Side-chain replacements in an antibody Fv directed at ethylene-overproduction protein 1-like

The site on this target, an ethylene-overproduction protein 1-like sequence from Pentapetalae that may represent a single domain, poses a mixed chemical problem. Its largely helical surface sets leucine, isoleucine and tyrosine beside charged side chains of both signs, so a binder must cover nonpolar patches without stranding the charges between them. All structures and outcomes described here come from model predictions, and none has been measured in an experiment.

Target sequence: MDDHKEAEAIAELTKVISFKPDLQLLHLRAASYDSMGDLTSTIRDCEAALCLDSSHTDTLDLYQKVQQRAKEQLPT

Starting Fv: VH: QVHLEESGGGLVKPGGSLRLSCVASGFYFELFWMSWIRQAPGKGLEWLSYINVLENTTSNADSMKGRFTISRDNARSSLYLQVHSLRVEDTAVYYCARTQPIPPIRSMALSHWGQGTLVTVSS VL: QSALTQPPSASGTPGQRVTISCSGSSSNIGAYDVHWYQQLPGTAPKLLIYSNDKRPSGVPDRFSGSRSGTSASLAISGLRSEDEADYYCAAWDKSLKTGVFGTGTKVTVL

A model of the two together, with the target as the first chain:
């Protein structure tokens, strides 16, 4: 999904998530943020999803990947 | 270089209060869990509390007894521990640590530690 | 009592192998990974071994860990004087809903 489609998807997911948090929707928003390189938003949505289901495999895999990237980032 | 520096310790009387601080540098603070650990003189380590990136916290209710509150300020890269109703047994070195939750959640490694700040509770 | 029990001390001469046990239960080591911390005299602890047997960057390969059943072990091969320190195991405990540390082991180099 390209960046324009990802931003549109995030806007739609955010509307639904705001009314009712949902594991699958939070994971999808995390994946969309990840595709855009938004590390902070990815980690936050992964953690929110894991609060709902701490064993959700796809979210754990994404979370582990982005945690590794977080460790590699250096502040300016 | 990941660096953590605690401050705010000192001598207080029983019943007193302190606010401990931990300032982080060398990493994006807001992306990591953080923990407080303490060590009484000549004793072992005690995990007091942790805080995730959503600022949800878990504490041992018996050891905290509603007297300790963990918080963070991501804009200032700072972690805090507010301690109330201090007792002589709260005398310890207090450490902050960067916490890595290893999947599945709750397999938490304390990857980097500060130098500690000493809290002495005495009449 | 502590959820994770270690021997209070261990000793060896330079070059020897020293092992430190960590005894837990099904609520902690039986279900979750073990981490090990080294605390040199007068210093803060540092992460020595994580996820049972993995070494962070900068930790020599003479330090190794293992986990089996409800117990874990840290081994120091080729013991050196700088290894004289306190060593703590740690794990999550699902019954207590917190991380727990072992009772600690003081390693002395003779």
């Amino acid at each position: 999904m390209d960046d324009h489609k990802e931003a549109e998807a995030i806007a739609e997911l955010t509307k639904v998530i705001s009314f009712k948090p949902d594991l699958q929707l939070l994971h999808l928003r995390a994946a969309s943020y990840d595709s855009m390189g938004d590390l902070t938003s990815t980690i936050r949505d992964c953690e929110a999803a894991l609060c709902l289901d701490s064993s959700h495999t796809d979210t754990l895999d994404l979370y582990q990947k982005v945690q590794q990237r977080a460790k590699e980032q250096l502040p300016t | 270089q990941v660096h953590l520096e605690e401050s705010g310790g000192g001598l207080v009387k029983p019943g007193g209060s302190l606010r401990l601080s931990c300032v982080a540098s060398g990493f994006y603070f807001e992306l990591f869990w953080m923990s407080w650990i303490r060590q009484a003189p000549g004793k072992g380590l005690e995990w007091l509390s942790y805080i995730n990136v959503l600022e949800n916290t878990t504490s041992n209710a018996d050891s905290m007894k509603g007297r300790f509150t963990i918080s963070r300020d991501n804009a200032r890269s700072s972690l805090y521990l507010q301690v109330h109703s201090l007792r002589v047994e709260d005398t310890a070195v207090y450490y902050c640590a960067r916490t890595q939750p290893i999947p599945p959640i709750r397999s938490m490694a304390l990857s980097h530690w500060g130098q500690g700040t000493l809290v002495t509770v005495s009449s | 009592q502590s959820a994770l029990t270690q021997p209070p001390s261990a000793s060896g001469t330079p070059g020897q192998r020293v092992t430190i046990s960590c005894s837990g239960s099904s609520s902690n080591i039986g279900a979750y990974d073990v981490h090990w911390y080294q605390q040199l005299p007068g210093t803060a602890p540092k992460l020595l071994i994580y996820s049972n047997d993995k070494r962070p960057s900068g930790v020599p390969d003479r330090f190794s860990g293992s986990r089996s059943g409800t117990s874990a072990s840290l081994a120091i091969s080729g013991l050196r004087s700088e290894d004289e320190a306190d060593y703590y195991c740690a794990a999550w405990d699902k019954s207590l809903k917190t991380g727990v540390f072992g009772t600690g082991t003081k390693v002395t180099v003779l």

HC and LC denote the binder's heavy and light chains, numbered sequentially rather than by an antibody scheme; residues with no chain label belong to the target. The starting contacts come from the HC loops CDR-H1, CDR-H2 and CDR-H3. Each step is made on, and compared with, the parent sequence, meaning the best design up to that point.

Step 1. HC Phe32→Met/Asn52→His alters a CDR-H1 ring that rests on Ala70 and Lys71 and a CDR-H2 amide that grazes Glu47. Computed binding goes down sharply, and the parent sequence stays. The model finds no reliable arrangement for the complex. Flexible methionine may be a poor substitute for a flat ring, or histidine may crowd its surroundings.

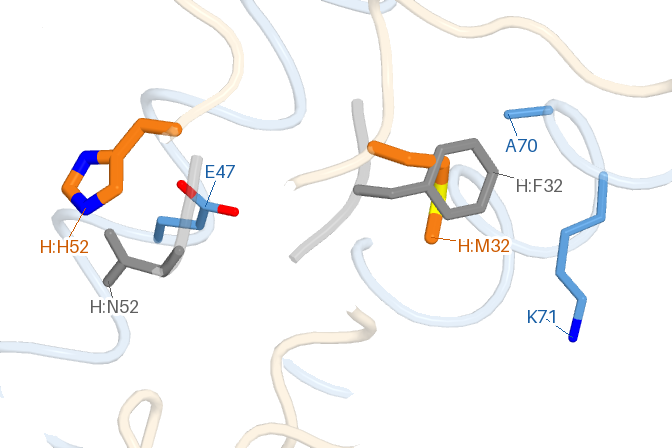
HC Phe32→Met/Asn52→His near Glu47, Ala70 and Lys71, with old side chains gray, new ones orange and target residues blue. These views use one predicted model apiece and draw its polar contacts as dashes; some don't hold up in repeat predictions, and the text doesn't count them.

Step 2. In HC Gly26→Thr/Asn52→Asp, the CDR-H1 glycine lies at the fringe of Leu74 and Pro75, and the asparagine is the one beside Glu47. The variant is far less likely to bind, by the model, and is discarded. Its placement is uncertain. Aspartate could repel Glu47, while threonine could restrict a backbone that glycine leaves free.

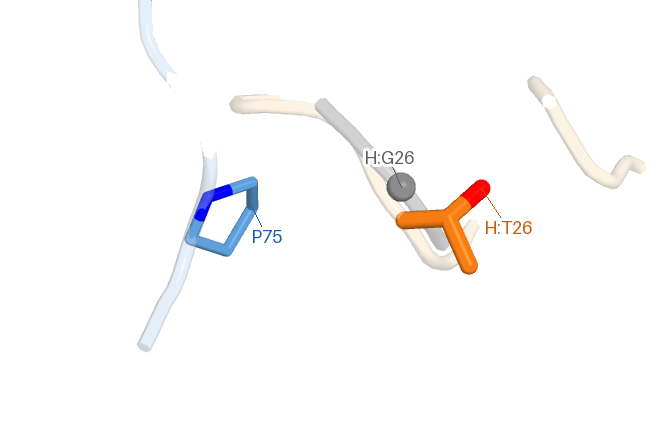
HC Gly26→Thr near Pro75, overlaid on the parent pose.

Step 3. HC Tyr28→Ile/Leu31→Ser changes two CDR-H1 residues: the tyrosine lies against Gln73, Leu74 and Pro75, and the leucine covers Leu39, Thr40, Ile43 and Ala70. Predicted affinity decreases steeply, so neither is kept. No dependable pose emerges, plausibly because both replacements remove much of the surface that covers these patches.

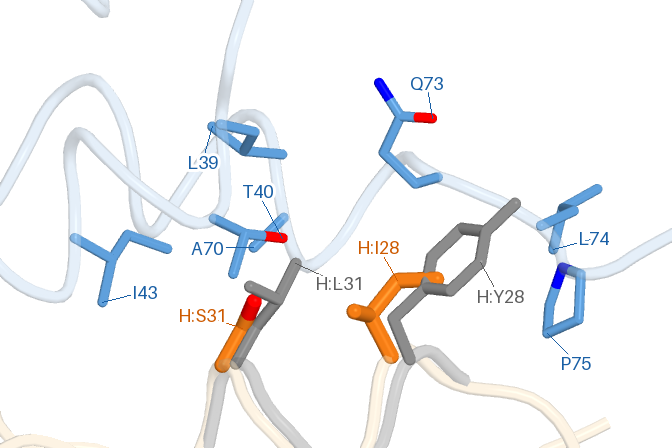
HC Tyr28→Ile/Leu31→Ser overlaid on the parent pose, with Leu39, Ile43, Ala70 and Gln73 to Pro75.

Step 4. HC Trp33→Ile/Val53→Thr involves the residues around Glu47. The CDR-H1 tryptophan packs against it and donates a hydrogen bond; the CDR-H2 valine contacts Ile43, Arg44 and Glu47, with a backbone hydrogen bond to Arg44. This pair is predicted to bind much more weakly and is dropped. The pose is unresolved, but isoleucine cannot donate a side-chain hydrogen bond, and threonine adds polarity beside Ile43.

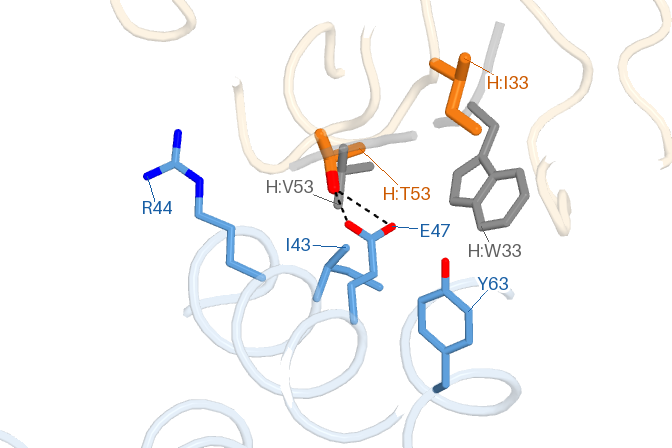
HC Trp33→Ile/Val53→Thr with Ile43, Arg44, Glu47 and Tyr63.

Step 5. HC Gly26→Leu/Pro101→Ile pairs the fringe glycine with a CDR-H3 proline that touches Tyr63 and hydrogen-bonds through its backbone to Gln67. Computed binding goes down, leaving the parent sequence in place. The model cannot place the variant with confidence. Both original residues have unusual backbone preferences, so altered loop shape is a possible cause.

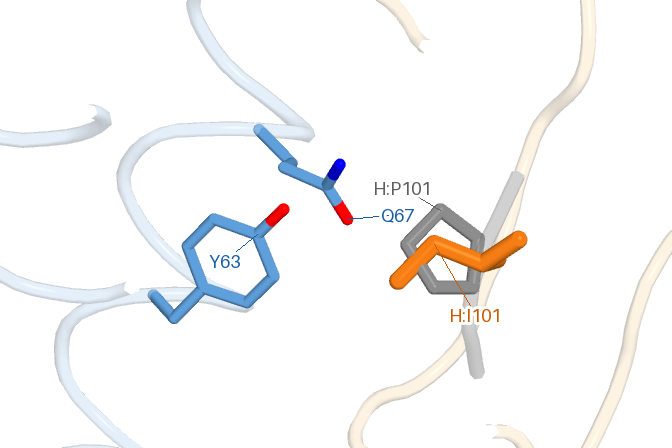
HC Pro101→Ile beside Tyr63 and Gln67.

Step 6. HC Glu30→Asn/Asn52→Arg replaces residues that only brush the target, at Thr40 from CDR-H1 and at Glu47 from CDR-H2. A large decrease in predicted affinity rules the pair out. There is no trustworthy pose, although arginine could in principle pair with Glu47. Every variant that changes HC Asn52 has fared badly, hinting at a structural role, though each carries a second replacement.

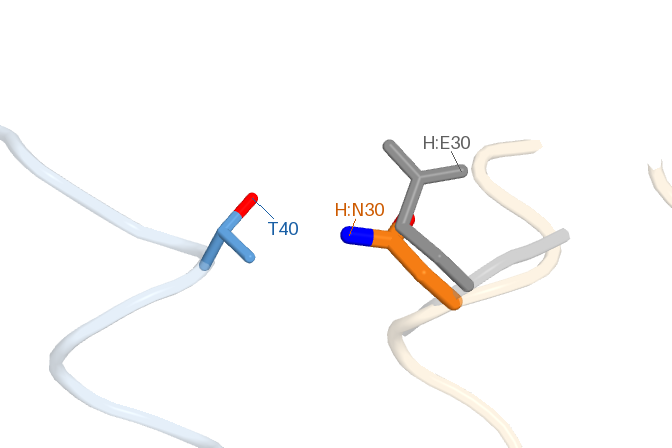
HC Glu30→Asn near Thr40, overlaid on the parent pose.

Step 7. HC Leu31→Val/Arg106→Trp changes the leucine over Leu39, Thr40, Ile43 and Ala70, and a CDR-H3 arginine with no consistent target contact. Computed binding goes up, and this variant becomes the parent sequence. HC Trp106 settles against Leu50 and Tyr63, while HC Val31 reaches only Thr40 and Ile43. HC Gln100 gains a hydrogen bond to Gln67 and HC Pro103 meets Tyr63, but HC Pro101 loses its Gln67 bond and HC Leu54 leaves Glu47. The indole's nonpolar packing plausibly outweighs these losses, although it is not tested alone.

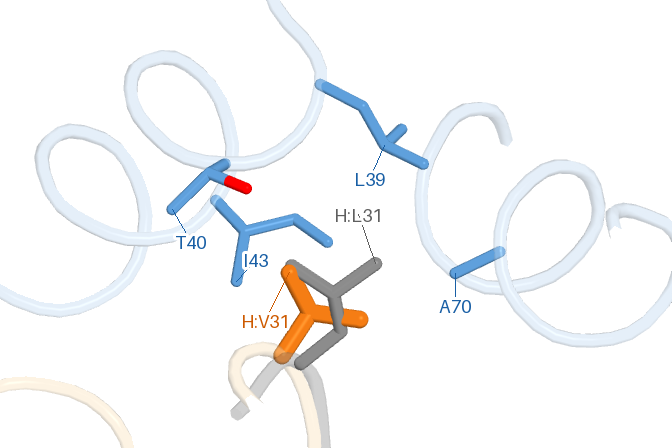
HC Leu31→Val with Leu39, Thr40, Ile43 and Ala70.

Step 8. HC Val53→Thr/Arg98→Ser takes in the valine against Ile43, Arg44 and Glu47 and a CDR-H3 arginine that scarcely reaches Lys71. The model makes this design much less likely to bind, and it is set aside without a settled pose. The threonine is shared with step 4 and is therefore suspect, but the arginine may also support its own loop.

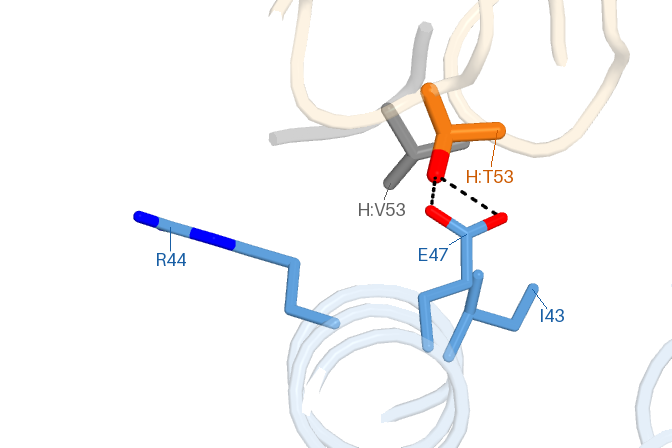
HC Val53→Thr with Ile43, Arg44 and Glu47.

Step 9. HC Gln100→Glu/Ile105→Leu lies within CDR-H3. The glutamine hydrogen-bonds to Gln67 and leans on Lys71, while the isoleucine has no steady contact in the current parent sequence. Predicted affinity increases, and both replacements are carried forward. HC Glu100 forms a salt bridge with Lys71, and HC Leu105 still makes no lasting contact. Charge pairing is the likelier explanation, though the leucine could act indirectly.

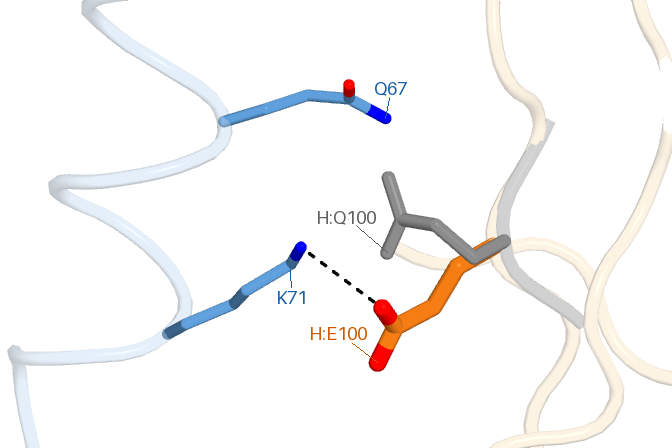
HC Gln100→Glu with Gln67 and Lys71.

Step 10. HC Tyr28→His/Val53→Tyr changes a tyrosine that now contacts Leu39 and hydrogen-bonds to Gln73, and the valine that sits on Arg44 and Glu47. Computed binding falls a long way, and the parent sequence is retained. HC His28 touches Leu39, Ala70 and Gln73, with a backbone-to-backbone hydrogen bond to Ala70. HC Tyr53 contacts Ile43 and hydrogen-bonds to Glu47, but the backbone bond to Arg44 disappears. HC Trp33 loses Glu47, HC Leu54 loses Arg44, and HC Arg98 approaches the like-charged Lys71. The bulky new tyrosine may displace its neighbours, costing more than its hydrogen bond returns.

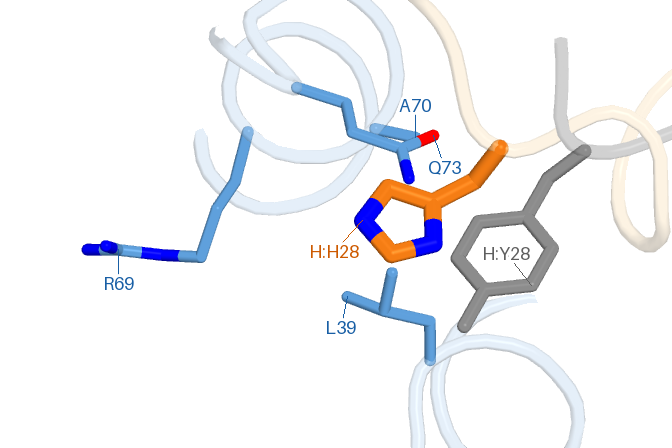
HC Tyr28→His with Leu39, Arg69, Ala70 and Gln73.

Step 11. HC Trp33→Tyr/Pro101→Leu replaces the hydrogen-bond donor to Glu47 and a proline now only skimming Glu47 and Tyr63. The variant is predicted to bind more weakly and is not adopted. HC Tyr33 preserves both the bond and the packing at Glu47, and HC Leu101 meets Tyr63. New hydrogen bonds join HC Tyr28 to the Leu74 backbone and HC Asn52 to Glu47, and HC Phe32 reaches Gln67, while HC Val31 slips off Thr40 and HC Val53 off Arg44. These mixed changes do not clearly explain the decline.

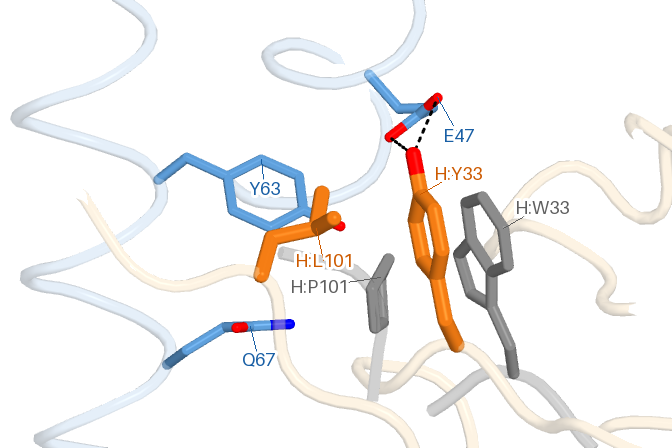
HC Trp33→Tyr/Pro101→Leu with Glu47, Tyr63 and Gln67.

Step 12. HC Leu54→Asn/Glu100→Arg changes a CDR-H2 leucine lying across Arg44, Glu47 and Ala48, and the salt-bridge partner of Lys71. Predicted affinity decreases greatly; the parent sequence stands. No convincing complex is modelled. Arginine would face a positive charge, and asparagine would give up nonpolar cover, either of which could account for the result.

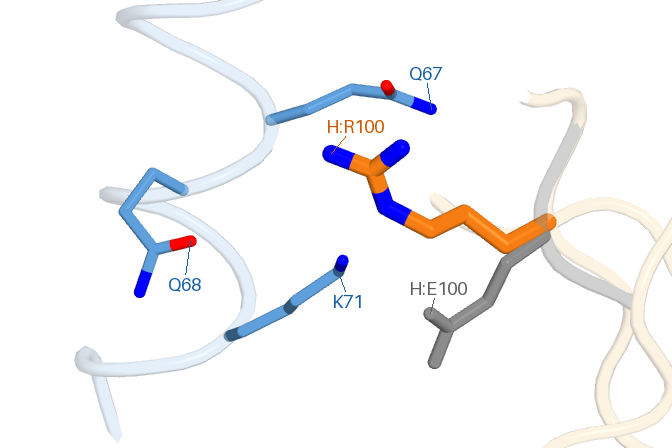
HC Glu100→Arg overlaid on the parent pose, with Gln67, Gln68 and Lys71.

Step 13. HC Gly26→Asn/Phe27→Asp alters the edge of CDR-H1, where both residues graze Pro75 and the glycine also grazes Leu74. By the model, the design is less likely to bind, and it goes no further. HC Asp27 packs against Pro75, while HC Asn26 has no stable contact. The contacts offer little explanation; the phenylalanine may help hold the loop in shape.

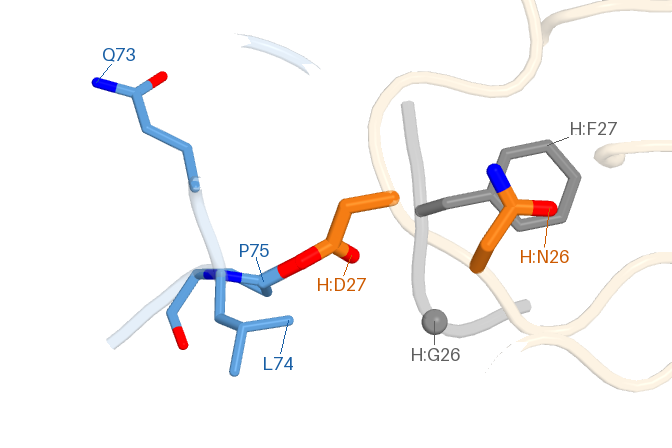
HC Gly26→Asn/Phe27→Asp with Gln73, Leu74 and Pro75.

Step 14. HC Val31→Leu/Trp33→Phe restores the starting residue where valine touches Thr40 and Ile43, and exchanges the ring bonded to Glu47. Computed binding goes down markedly, so the pair is rejected. The pose is indeterminate. Because earlier parent sequences accommodate the leucine, suspicion falls on phenylalanine, which cannot hydrogen-bond to the carboxylate.

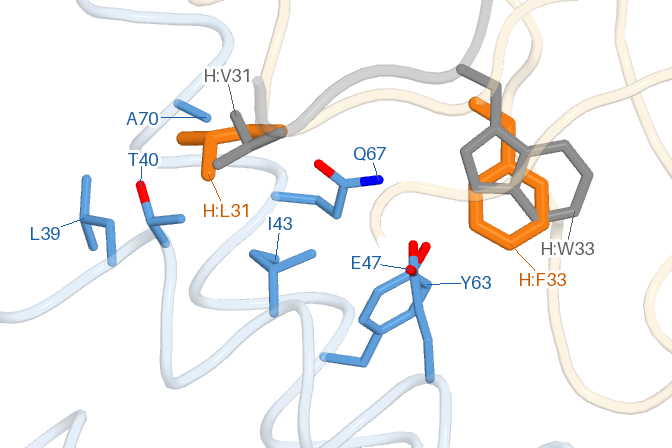
HC Val31→Leu/Trp33→Phe with Leu39, Thr40, Ile43, Glu47 and Ala70.

Step 15. HC Glu30→Asp/Phe32→Tyr modifies a glutamate now resting on Thr40 and the ring against Lys71. The result is predicted to bind far more weakly and is not retained. Although both replacements are conservative, the model settles on no firm pose. The shorter acid may lose its reach, or the added hydroxyl may lack room.

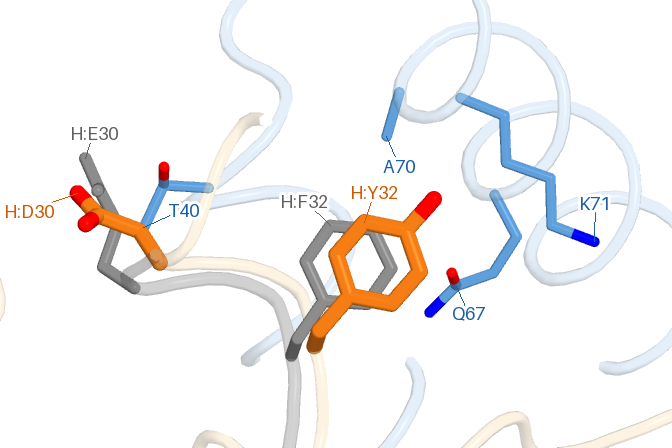
HC Glu30→Asp/Phe32→Tyr with Thr40, Gln67, Ala70 and Lys71.

Step 16. HC Phe29→Ile/Val31→Leu combines a CDR-H1 phenylalanine that has no regular target contact with the valine on Thr40 and Ile43. The variant is more likely to bind, by the model, and takes over as the parent sequence. HC Leu31 again extends to Leu39 and Ala70, while HC Tyr28 gives up Leu39. Fuller coverage of this patch is a plausible reason, though HC Ile29, which stays clear of the target, could adjust the loop. The result strengthens the case against HC Phe33 in step 14.

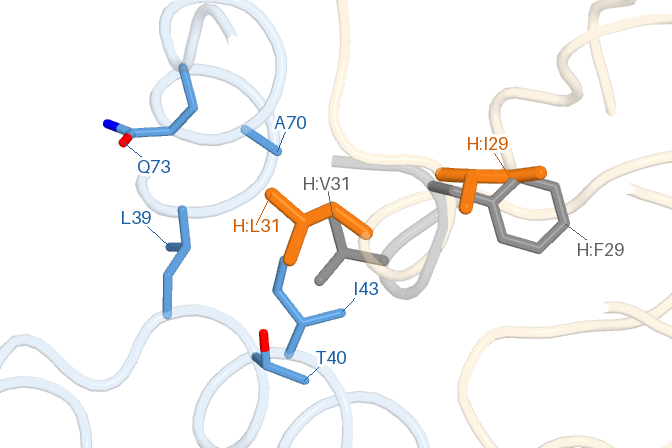
HC Phe29→Ile/Val31→Leu with Leu39, Thr40, Ile43, Ala70 and Gln73.

Step 17. HC Glu55→Ser/Pro101→Val changes a CDR-H2 glutamate at the margin of Arg44 and the proline, whose backbone is again bonded to Gln67. Predicted affinity decreases, and the parent sequence is kept. HC Val101 maintains that bond, but HC Ser55 has no persistent contact. HC Val53 loses its packing and backbone bond with Arg44, and HC Leu54 leaves Ala48. The glutamate's charge may help hold CDR-H2 near Arg44, although the proline's loss could also contribute.

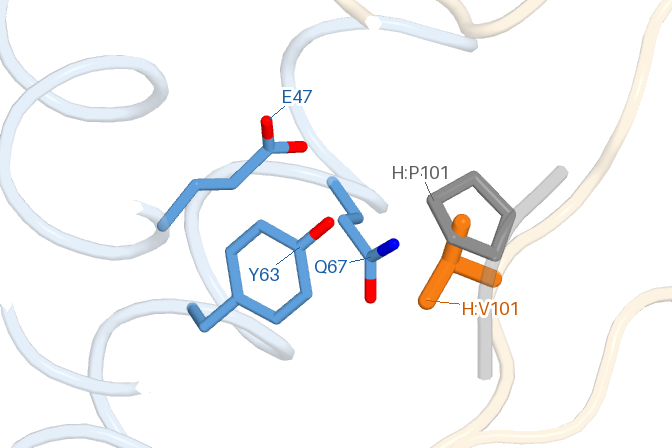
HC Pro101→Val with Glu47, Tyr63 and Gln67.

Step 18. HC Leu31→Ile/Pro104→Tyr replaces the leucine spanning Leu39, Thr40, Ile43 and Ala70, and a CDR-H3 proline against Ser54. Computed binding drops steeply, and the variant is abandoned. Its position on the target is unclear. Since similarly branched valine is tolerated at HC position 31, a large ring in place of the loop's proline is the more likely cause.

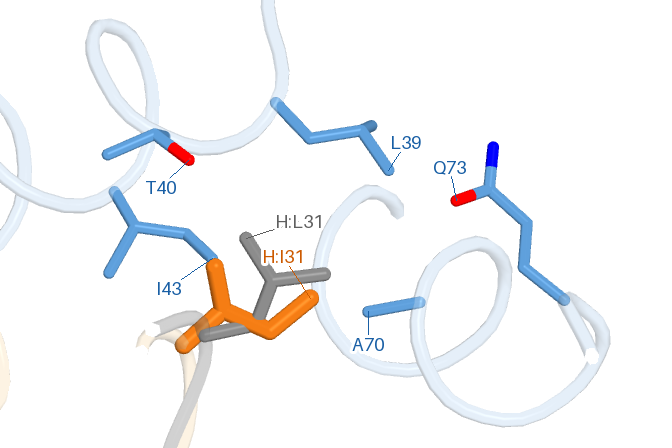
HC Leu31→Ile with Leu39, Thr40, Ile43, Ala70 and Gln73.

The best design overall is that of step 16, which differs from the start by HC Phe29→Ile/Gln100→Glu/Ile105→Leu/Arg106→Trp; LC is unchanged. It is predicted to bind much more tightly than the starting Fv, and its modelled interface is of moderate confidence.

Final Fv: VH: QVHLEESGGGLVKPGGSLRLSCVASGFYIELFWMSWIRQAPGKGLEWLSYINVLENTTSNADSMKGRFTISRDNARSSLYLQVHSLRVEDTAVYYCARTEPIPPLWSMALSHWGQGTLVTVSS VL: QSALTQPPSASGTPGQRVTISCSGSSSNIGAYDVHWYQQLPGTAPKLLIYSNDKRPSGVPDRFSGSRSGTSASLAISGLRSEDEADYYCAAWDKSLKTGVFGTGTKVTVL

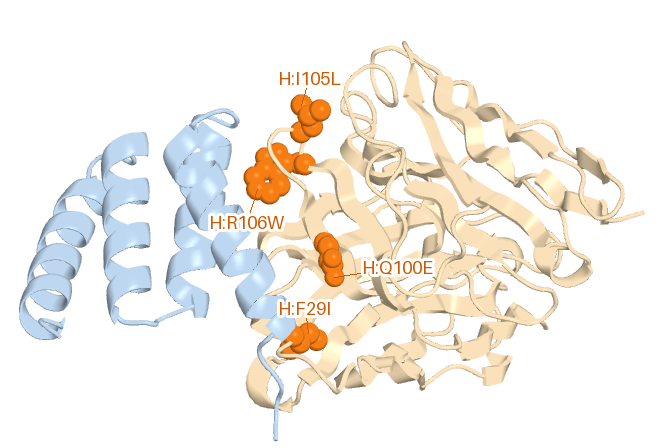
The whole final complex, with the target pale blue, the binder pale orange and side chains that differ from the start as orange spheres.

The predictions favor nonpolar cover paired with well-placed polar partners, with the caveat that every replacement was assessed as part of a pair. In CDR-H1, they favor leucine at HC 31 over Leu39, Thr40, Ile43 and Ala70, flanked by HC Tyr28 along Gln73 to Pro75 and HC Phe32 on Ala70 and Lys71. Glu47 is best served by a large aromatic hydrogen-bond donor, HC Trp33. In CDR-H2, compact nonpolar residues, HC Val53 and HC Leu54, suit the stretch from Ile43 to Ala48 and preserve the backbone bond to Arg44. In CDR-H3, the model prefers an acid at HC 100 opposite Lys71 and a broad ring at HC 106 against Glu47, Leu50 and Tyr63, with prolines at HC 101, 103 and 104 meeting Gln67, Leu60 and Tyr63, and Ser54, respectively.

The predictions argue against a positive charge facing Lys71, loss of the donor to Glu47, polar or bulky residues at HC 53, and polar ones at HC 31 or 54. They also counsel caution with HC Gly26, HC Asn52 and the CDR-H3 prolines, which may shape the loops even where they touch little of the target.